Student: I have a nanobody designed against a DUF1566 domain-containing protein from Polaromonas sp. CF318.

Target: MTAPAYNFNGRWGEYDQNVIGAQSRTDGVANTIAMAEAGSEIALKVLHLDFDGLKDLFIPSQTQLQHAYAVAPECFEKTGWYWSSTQGSRYNAFVQHFEYGCSDWLLKASEFRVRAFRAIPL

Starting nanobody: QVQLVESGGGLVRTGGSLRLSCAASGSISSIRLTKWYRQAPGLQREWIATITSKGRAGYASSVEGRFTGSRENEETVYLYLNNLEPEDTAVYYCEVFDVDTDRSYWGQGTQVTVSS

Predicted structure:
């Protein structure tokens, strides 16, 4: 469901800015929209990259990243953290590491990798 | 070439108000963010506000409720500073972030001084 052209690094947002609506552990599409409305650099980039009319790109939520680890870990870089779209607090958001399957909540102003996913419309 | 000009700083009494402006012209994408930071002498630079290209604004907890950001047009953003306190004394900087190119542009800053 993802393509290599949709990988990049960036900041989730400002660590002291609560992003209302980006709390879902399961709905990365809704989270990504809320992030973009609040001025998240990575969310704006994902939505801007959808300039060819496909407009289905999003940053995966916590559970969507964890599922990707379970079913296709070879599609991700093994070193370093990947951002999810799931906010934990004004200060942190969920990240996933693919070498050992570790996860954490890290400061939103940090630069980590983003792998955009494509949603399939119903 | 990009030009970015901050203005509106000055000396004001406690409880007073100022309006800062950030005007950015040149080759910058319409998908842009304007961010405000401030830095008091001897302290780390602190993010205080982000204003999106569509005019939505978000604030750090230290200024929420007192400061208001608004977008006048594609090039110009204002930051209204209300109920100022001596602790707000700092150089205020704007950053314009171009989402298309991942480039940031910074102004030279505008001094805000709040006297008792």
């Amino acid at each position: 469901m993802t393509a290599p052209a949709y990988n990049f690094n960036g900041r989730w947002g400002e660590y002291d800015q609560n992003v209302i609506g980006a709390q879902s552990r399961t709905d990365g599409v809704a989270n990504t929209i809320a992030m973009a409305e609040a001025g998240s650099e990575i969310a704006l980039k994902v939505l801007h990259l959808d300039f060819d009319g496909l407009k289905d790109l999003f940053i995966p939520s916590q559970t969507q990243l964890q599922h990707a680890y379970a079913v296709a870990p070879e599609c991700f870089e093994k070193t370093g953290w990947y951002w999810s779209s799931t906010q934990g607090s004004r200060y942190n958001a969920f990240v996933q590491h693919f070498e050992y399957g570790c996860s954490d909540w890290l400061l939103k102003a940090s630069e980590f990798r983003v792998r955009a996913f494509r949603a399939i419309p119903l | 070439q990009v030009q970015l000009v901050e203005s509106g700083g000055g000396l004001v009494r406690t409880g007073g108000s100022l309006r800062l402006s950030c005007a950015a012209s040149g080759s910058i994408s319409s998908i842009r963010l304007t961010k405000w930071y401030r830095q008091a002498p001897g302290l780390q630079r602190e993010w205080i506000a982000t204003i999106t290209s569509k005019g939505r604004a978000g604030y750090a907890s230290s200024v929420e409720g007192r400061f208001t950001g608004s977008r006048e047009n594609e090039e110009t953003v204002y930051l209204y500073l209300n109920n100022l306190e001596p602790e707000d004394t700092a150089v205020y900087y704007c950053e314009v972030f171009d989402v298309d190119t991942d480039r940031s542009y910074w102004g030279q800053g505008t001094q805000v001084t709040v006297s008792s």

Numbering each chain sequentially, how does it sit?

Tutor: All structures and binding effects here are computed, not measured. Binder I31, L33, F97, V99, D100 and D102 meet the target's helical face around E41, L44, K45 and H48. Binder K35 pairs with target E14 and E41, while framework W47 and S61 reach the target's E14–Q17 loop. This design is our first reference.

Student: Does L33Y in CDR1 increase binding, decrease it or leave it unchanged?

Tutor: It decreases predicted binding sharply. The leucine rests against target G39 and L44, where tyrosine may be too bulky or polar. The mutant has no reliable pose.

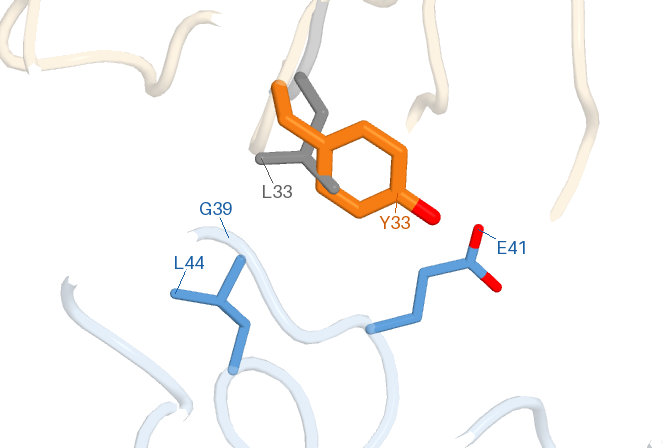
L33Y overlaid on the reference pose near target G39, E41 and L44, with the old side chain gray, the new orange and target residues blue. In every panel, a dashed line is a polar contact in that particular model; the discussion ignores those that don't recur across predictions.

Student: Will the target be bound less tightly after T50Y and R56H in CDR2?

Tutor: Yes, far less, by prediction. T50 grazes target E14 and A38, and R56 lies against target E37. No convincing complex emerges, and either change could be responsible.

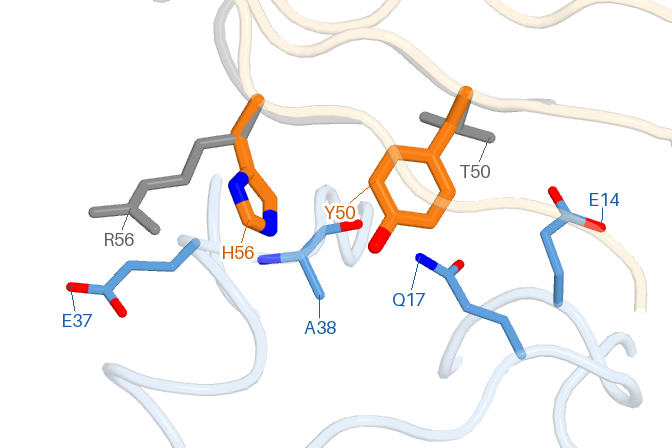
T50Y and R56H overlaid on the reference pose near target E14, Q17, E37 and A38.

Student: Would V99L in CDR3 make the binder better?

Tutor: Probably not; it looks worse. Both side chains touch target L44, but binder D100 stops packing against target H48. The longer leucine may nudge the loop.

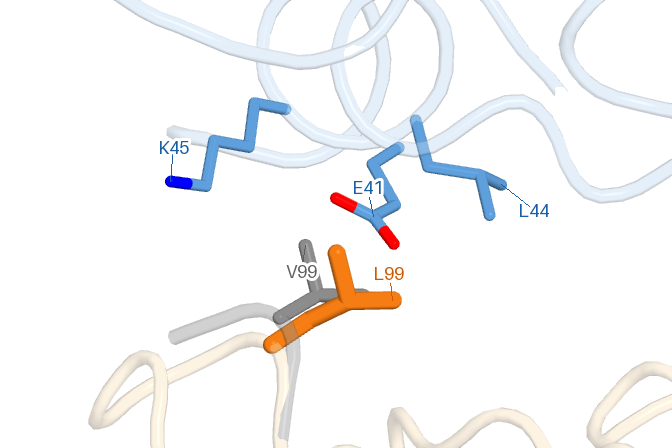
V99L beside target E41, L44 and K45.

Student: Do L33F and D102E weaken or strengthen the grip?

Tutor: They weaken the modelled grip greatly, leaving the pose uncertain. Glutamate keeps the charge D102 uses to pair with target K45, so I suspect the ring at target G39 and L44, though neither change is isolated.

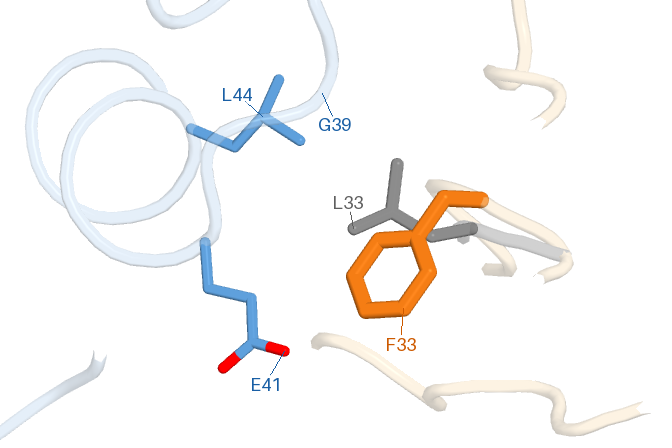
L33F overlaid on the reference pose near target G39, E41 and L44.

Student: How would you classify the effect of K35R with T52H?

Tutor: Predicted binding decreases. Arginine keeps the salt bridges to target E14 and E41 and packs against E41, still near the target's positive R11. Histidine reaches target L44, whereas threonine skims E37 to G39, and binder R56 gains a backbone hydrogen bond to target E37. These added contacts don't explain the decline.

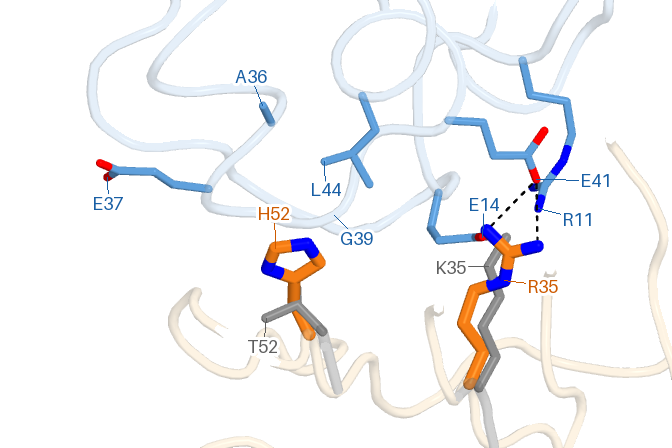
K35R and T52H among target R11, E14, A36, E37, G39, E41 and L44.

Student: Is the target held less tightly after R56D?

Tutor: Yes, much less in the prediction, with no settled pose. Replacing arginine with an acid beside target E37 plausibly causes repulsion.

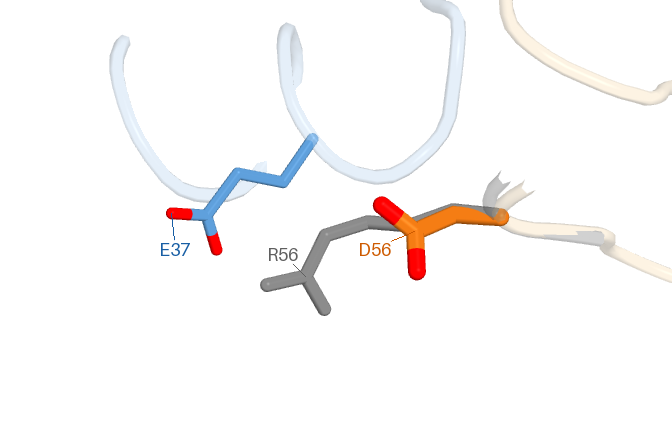
R56D overlaid on the reference pose near target E37.

Student: Would F97E in CDR3 improve the binder?

Tutor: Probably not; it looks far worse and finds no dependable placement. The ring lies against target E41, so glutamate likely sacrifices packing and brings like charges together.

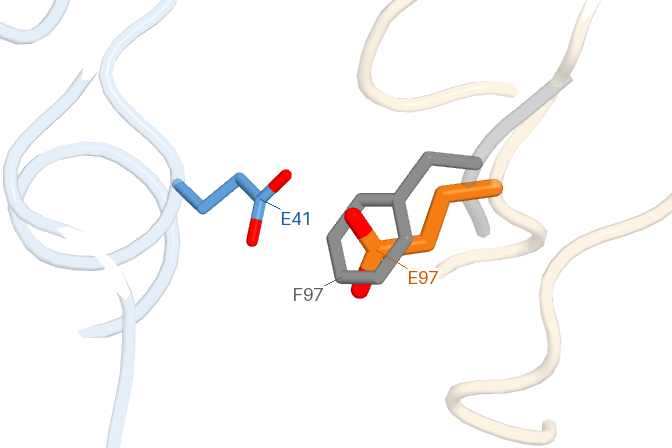
F97E overlaid on the reference pose near target E41.

Student: What do T50I and T52S do to the grip?

Tutor: They are predicted to weaken it severely, and the pose becomes unclear. Both threonines only brush the target around A38, so their contacts offer little explanation.

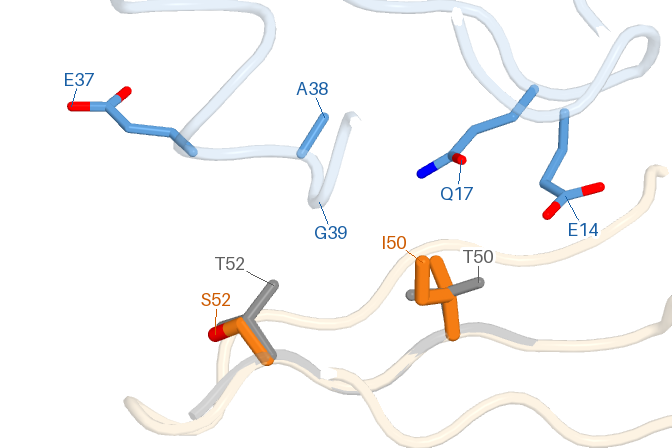
T50I and T52S overlaid on the reference pose near target E14, Q17, E37, A38 and G39.

Student: Is binding increased, decreased or unchanged by D102F with R103E?

Tutor: Greatly decreased, as modelled, with no trustworthy complex. D102F removes the salt bridge to target K45. R103 has no consistent target contact, but reversing its charge could disturb CDR3 or repel this acidic surface. This mutant cannot separate those effects.

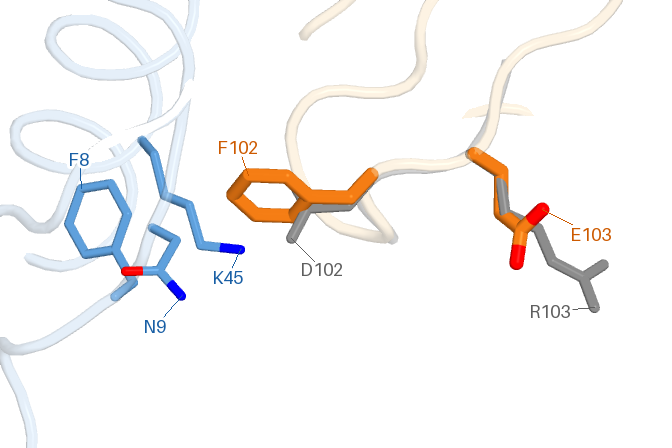
D102F and R103E overlaid on the reference pose near target F8, N9 and K45.

Student: Will K35M and D100N loosen the hold?

Tutor: Yes, the predicted hold is far looser and the pose unresolved. Methionine cannot form K35's salt bridges to target E14 and E41, a plausible cause, but D100N also alters the hydrogen-bond partner of target H48.

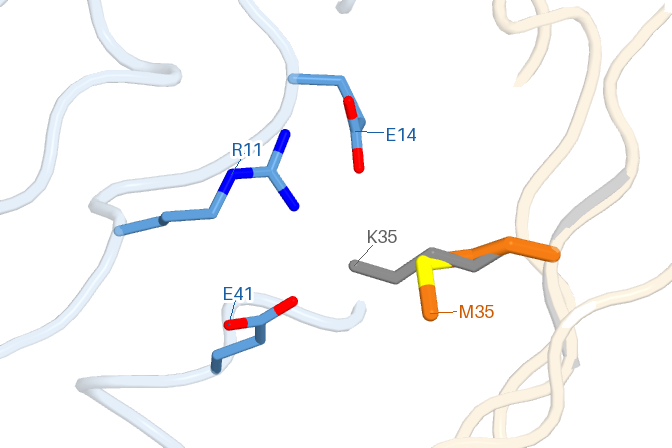
K35M overlaid on the reference pose near target R11, E14 and E41.

Student: Would G58V in CDR2 make a better binder?

Tutor: Probably not; it looks much worse, with no clear docking position. Glycine just grazes target Q17, and a purely nonpolar side chain may suit that polar neighbor poorly.

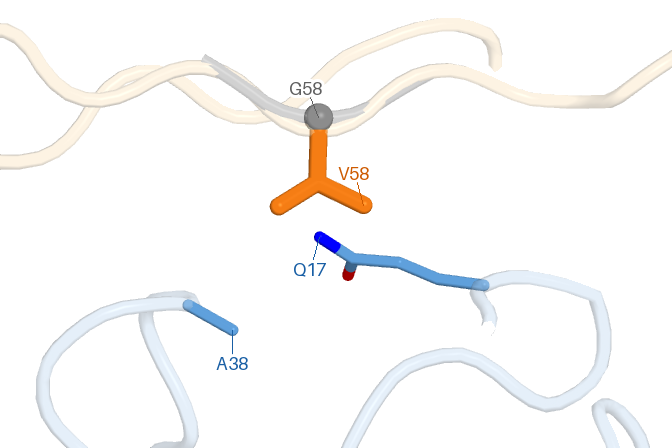
G58V overlaid on the reference pose near target Q17 and A38.

Student: Do I31V and D102F weaken or strengthen the grip?

Tutor: They strengthen the predicted grip greatly, and this mutant becomes the reference. Valine still touches target H48, although binder D100 no longer packs there. F102 trades the salt bridge for packing against target F8, E41 and K45, whose long side chains have nonpolar stretches that can cradle a ring. That is an appealing explanation, but I31V may contribute. It also casts suspicion on R103E in the earlier pairing.

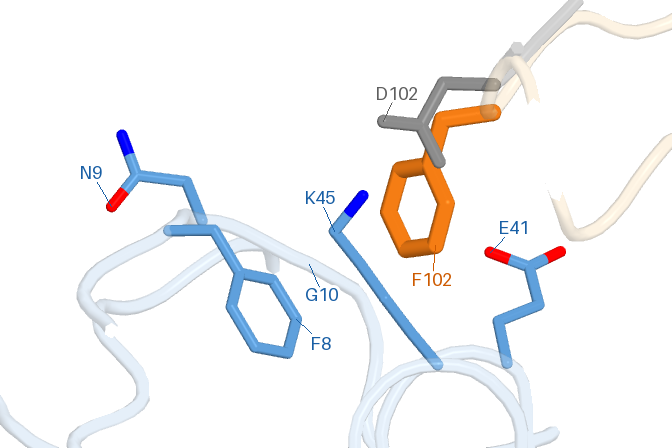
D102F beside target F8, N9, G10, E41 and K45.

Student: How do you classify F102Y on this new reference?

Tutor: As a large decrease in computed binding. Tyrosine keeps contact with target K45 but loses F8 and E41. Its hydroxyl probably keeps the ring from settling in.

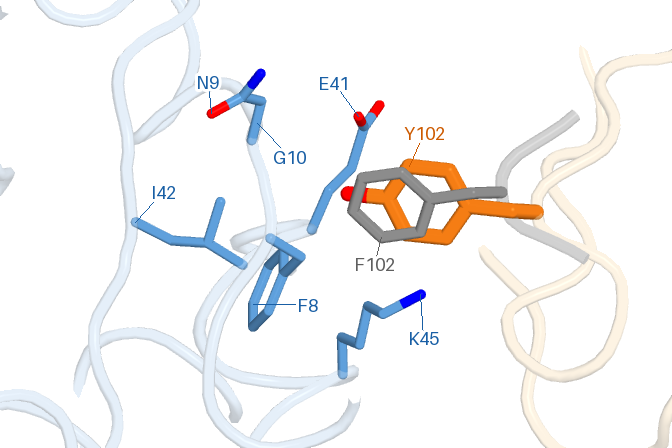
F102Y beside target F8, N9, G10, E41, I42 and K45.

Student: Will the target be bound less tightly after G58T?

Tutor: No, more tightly, by prediction, so this becomes the reference. Threonine hydrogen-bonds to target Q17 and packs against A38, while binder Y37 gains a hydrogen bond to target E14. Valine is similarly shaped, so the hydroxyl may be the difference, though valine was tried on the earlier reference.

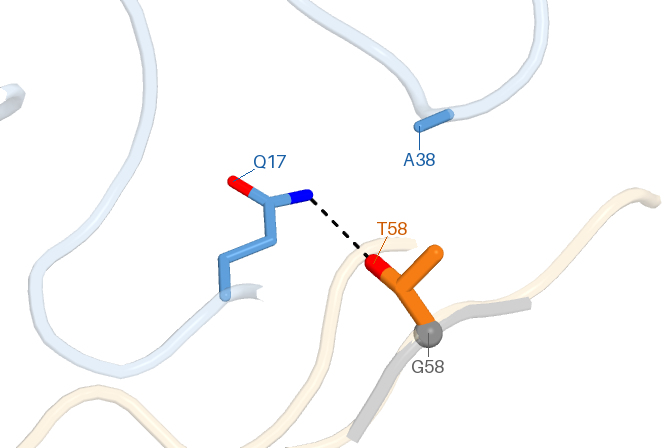
G58T beside target Q17 and A38.

Student: Would V99F make the binder better?

Tutor: Probably not; it looks far worse and lacks a credible pose. Together with V99L, this suggests little spare room against target L44.

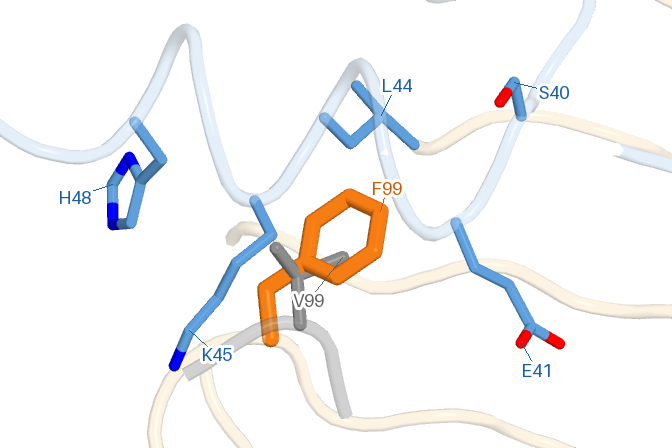
V99F overlaid on the reference pose near target S40, E41, L44, K45 and H48.

Student: Does F97Y weaken or strengthen the grip?

Tutor: It weakens the modelled grip. The ring stays against target E41, and binder Y37 gains packing on target E14, but binder F102 loses target F8 and E41. The hydroxyl may displace that nearby ring.

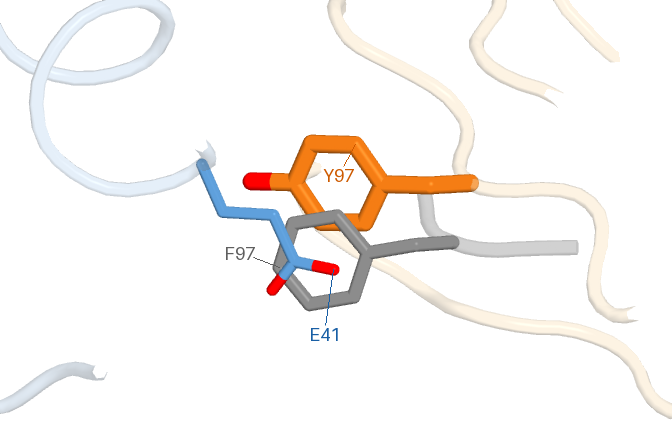
F97Y beside target E41.

Student: Which way does binding go with T50L and F97Y together?

Tutor: Predicted binding falls steeply, with no reliable pose. F97Y alone costs less, so T50L appears to add harm. T50 now skims target Q17, A38 and G39, where leucine may not fit.

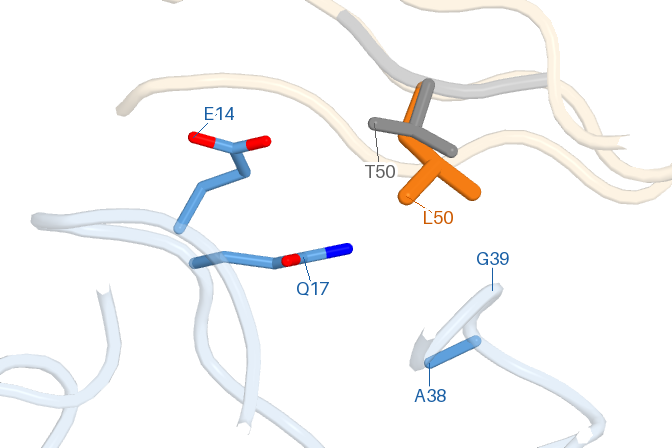
T50L overlaid on the reference pose near target E14, Q17, A38 and G39.

Student: Is the target bound less tightly after L33F and R56L?

Tutor: Yes, far less, as computed. F33 still meets target G39 and L44, but L56 loses arginine's light touch on target E37. Binder K35, Y37 and W47 gain contacts with target G39, E14 and D16, respectively. However, binder T58 loses target A38, D100 its hydrogen bond to target H48, and F102 its contact with target F8. The binder seems to shift, though neither change can be singled out.

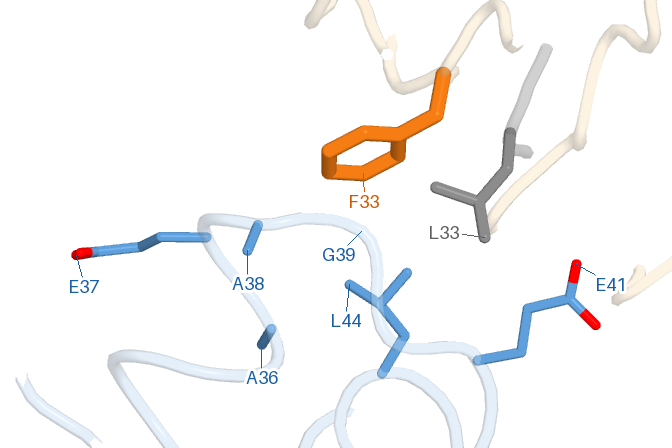
L33F beside target A36, E37, A38, G39, E41 and L44.

Student: Which design is best overall?

Tutor: The one carrying I31V, G58T and D102F. It has a confidently modelled interface and is predicted to bind far better than the start.

Final nanobody: QVQLVESGGGLVRTGGSLRLSCAASGSISSVRLTKWYRQAPGLQREWIATITSKGRATYASSVEGRFTGSRENEETVYLYLNNLEPEDTAVYYCEVFDVDTFRSYWGQGTQVTVSS

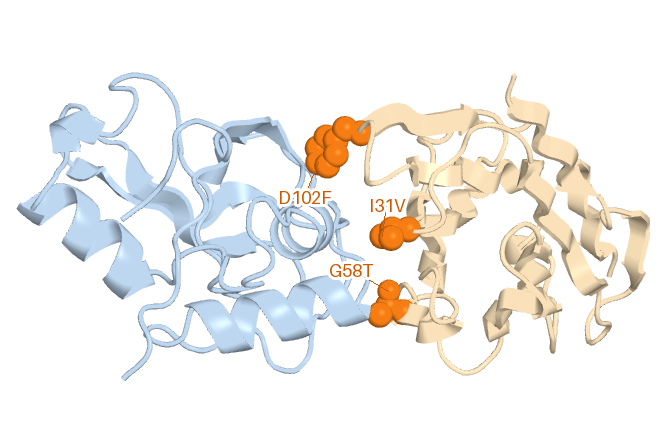
The final complex, with the target pale blue, the binder pale orange and the changed side chains as orange spheres.

Student: What does this target want from a binder?

Tutor: The predictions favor closely fitted nonpolar side chains on its helical face: leucine at binder 33 and valine at 99 against target L44, and phenylalanines at 97 and 102 around target E41, with F102 also reaching target F8 and K45. Binder V31 and D100 meet target H48, though neither is tested alone.

Polar partners complete the modelled interface: binder K35 for target E14 and E41, and T58 for target Q17. Framework Y37, W47 and S61 hold the same target loop, but are never varied.

The predictions disfavor tyrosine at 33, 97 or 102, extra bulk at 99, valine at 58, and acids at 56 or 97, which face target glutamates. Larger residues at 50 also fare poorly, though always alongside another change.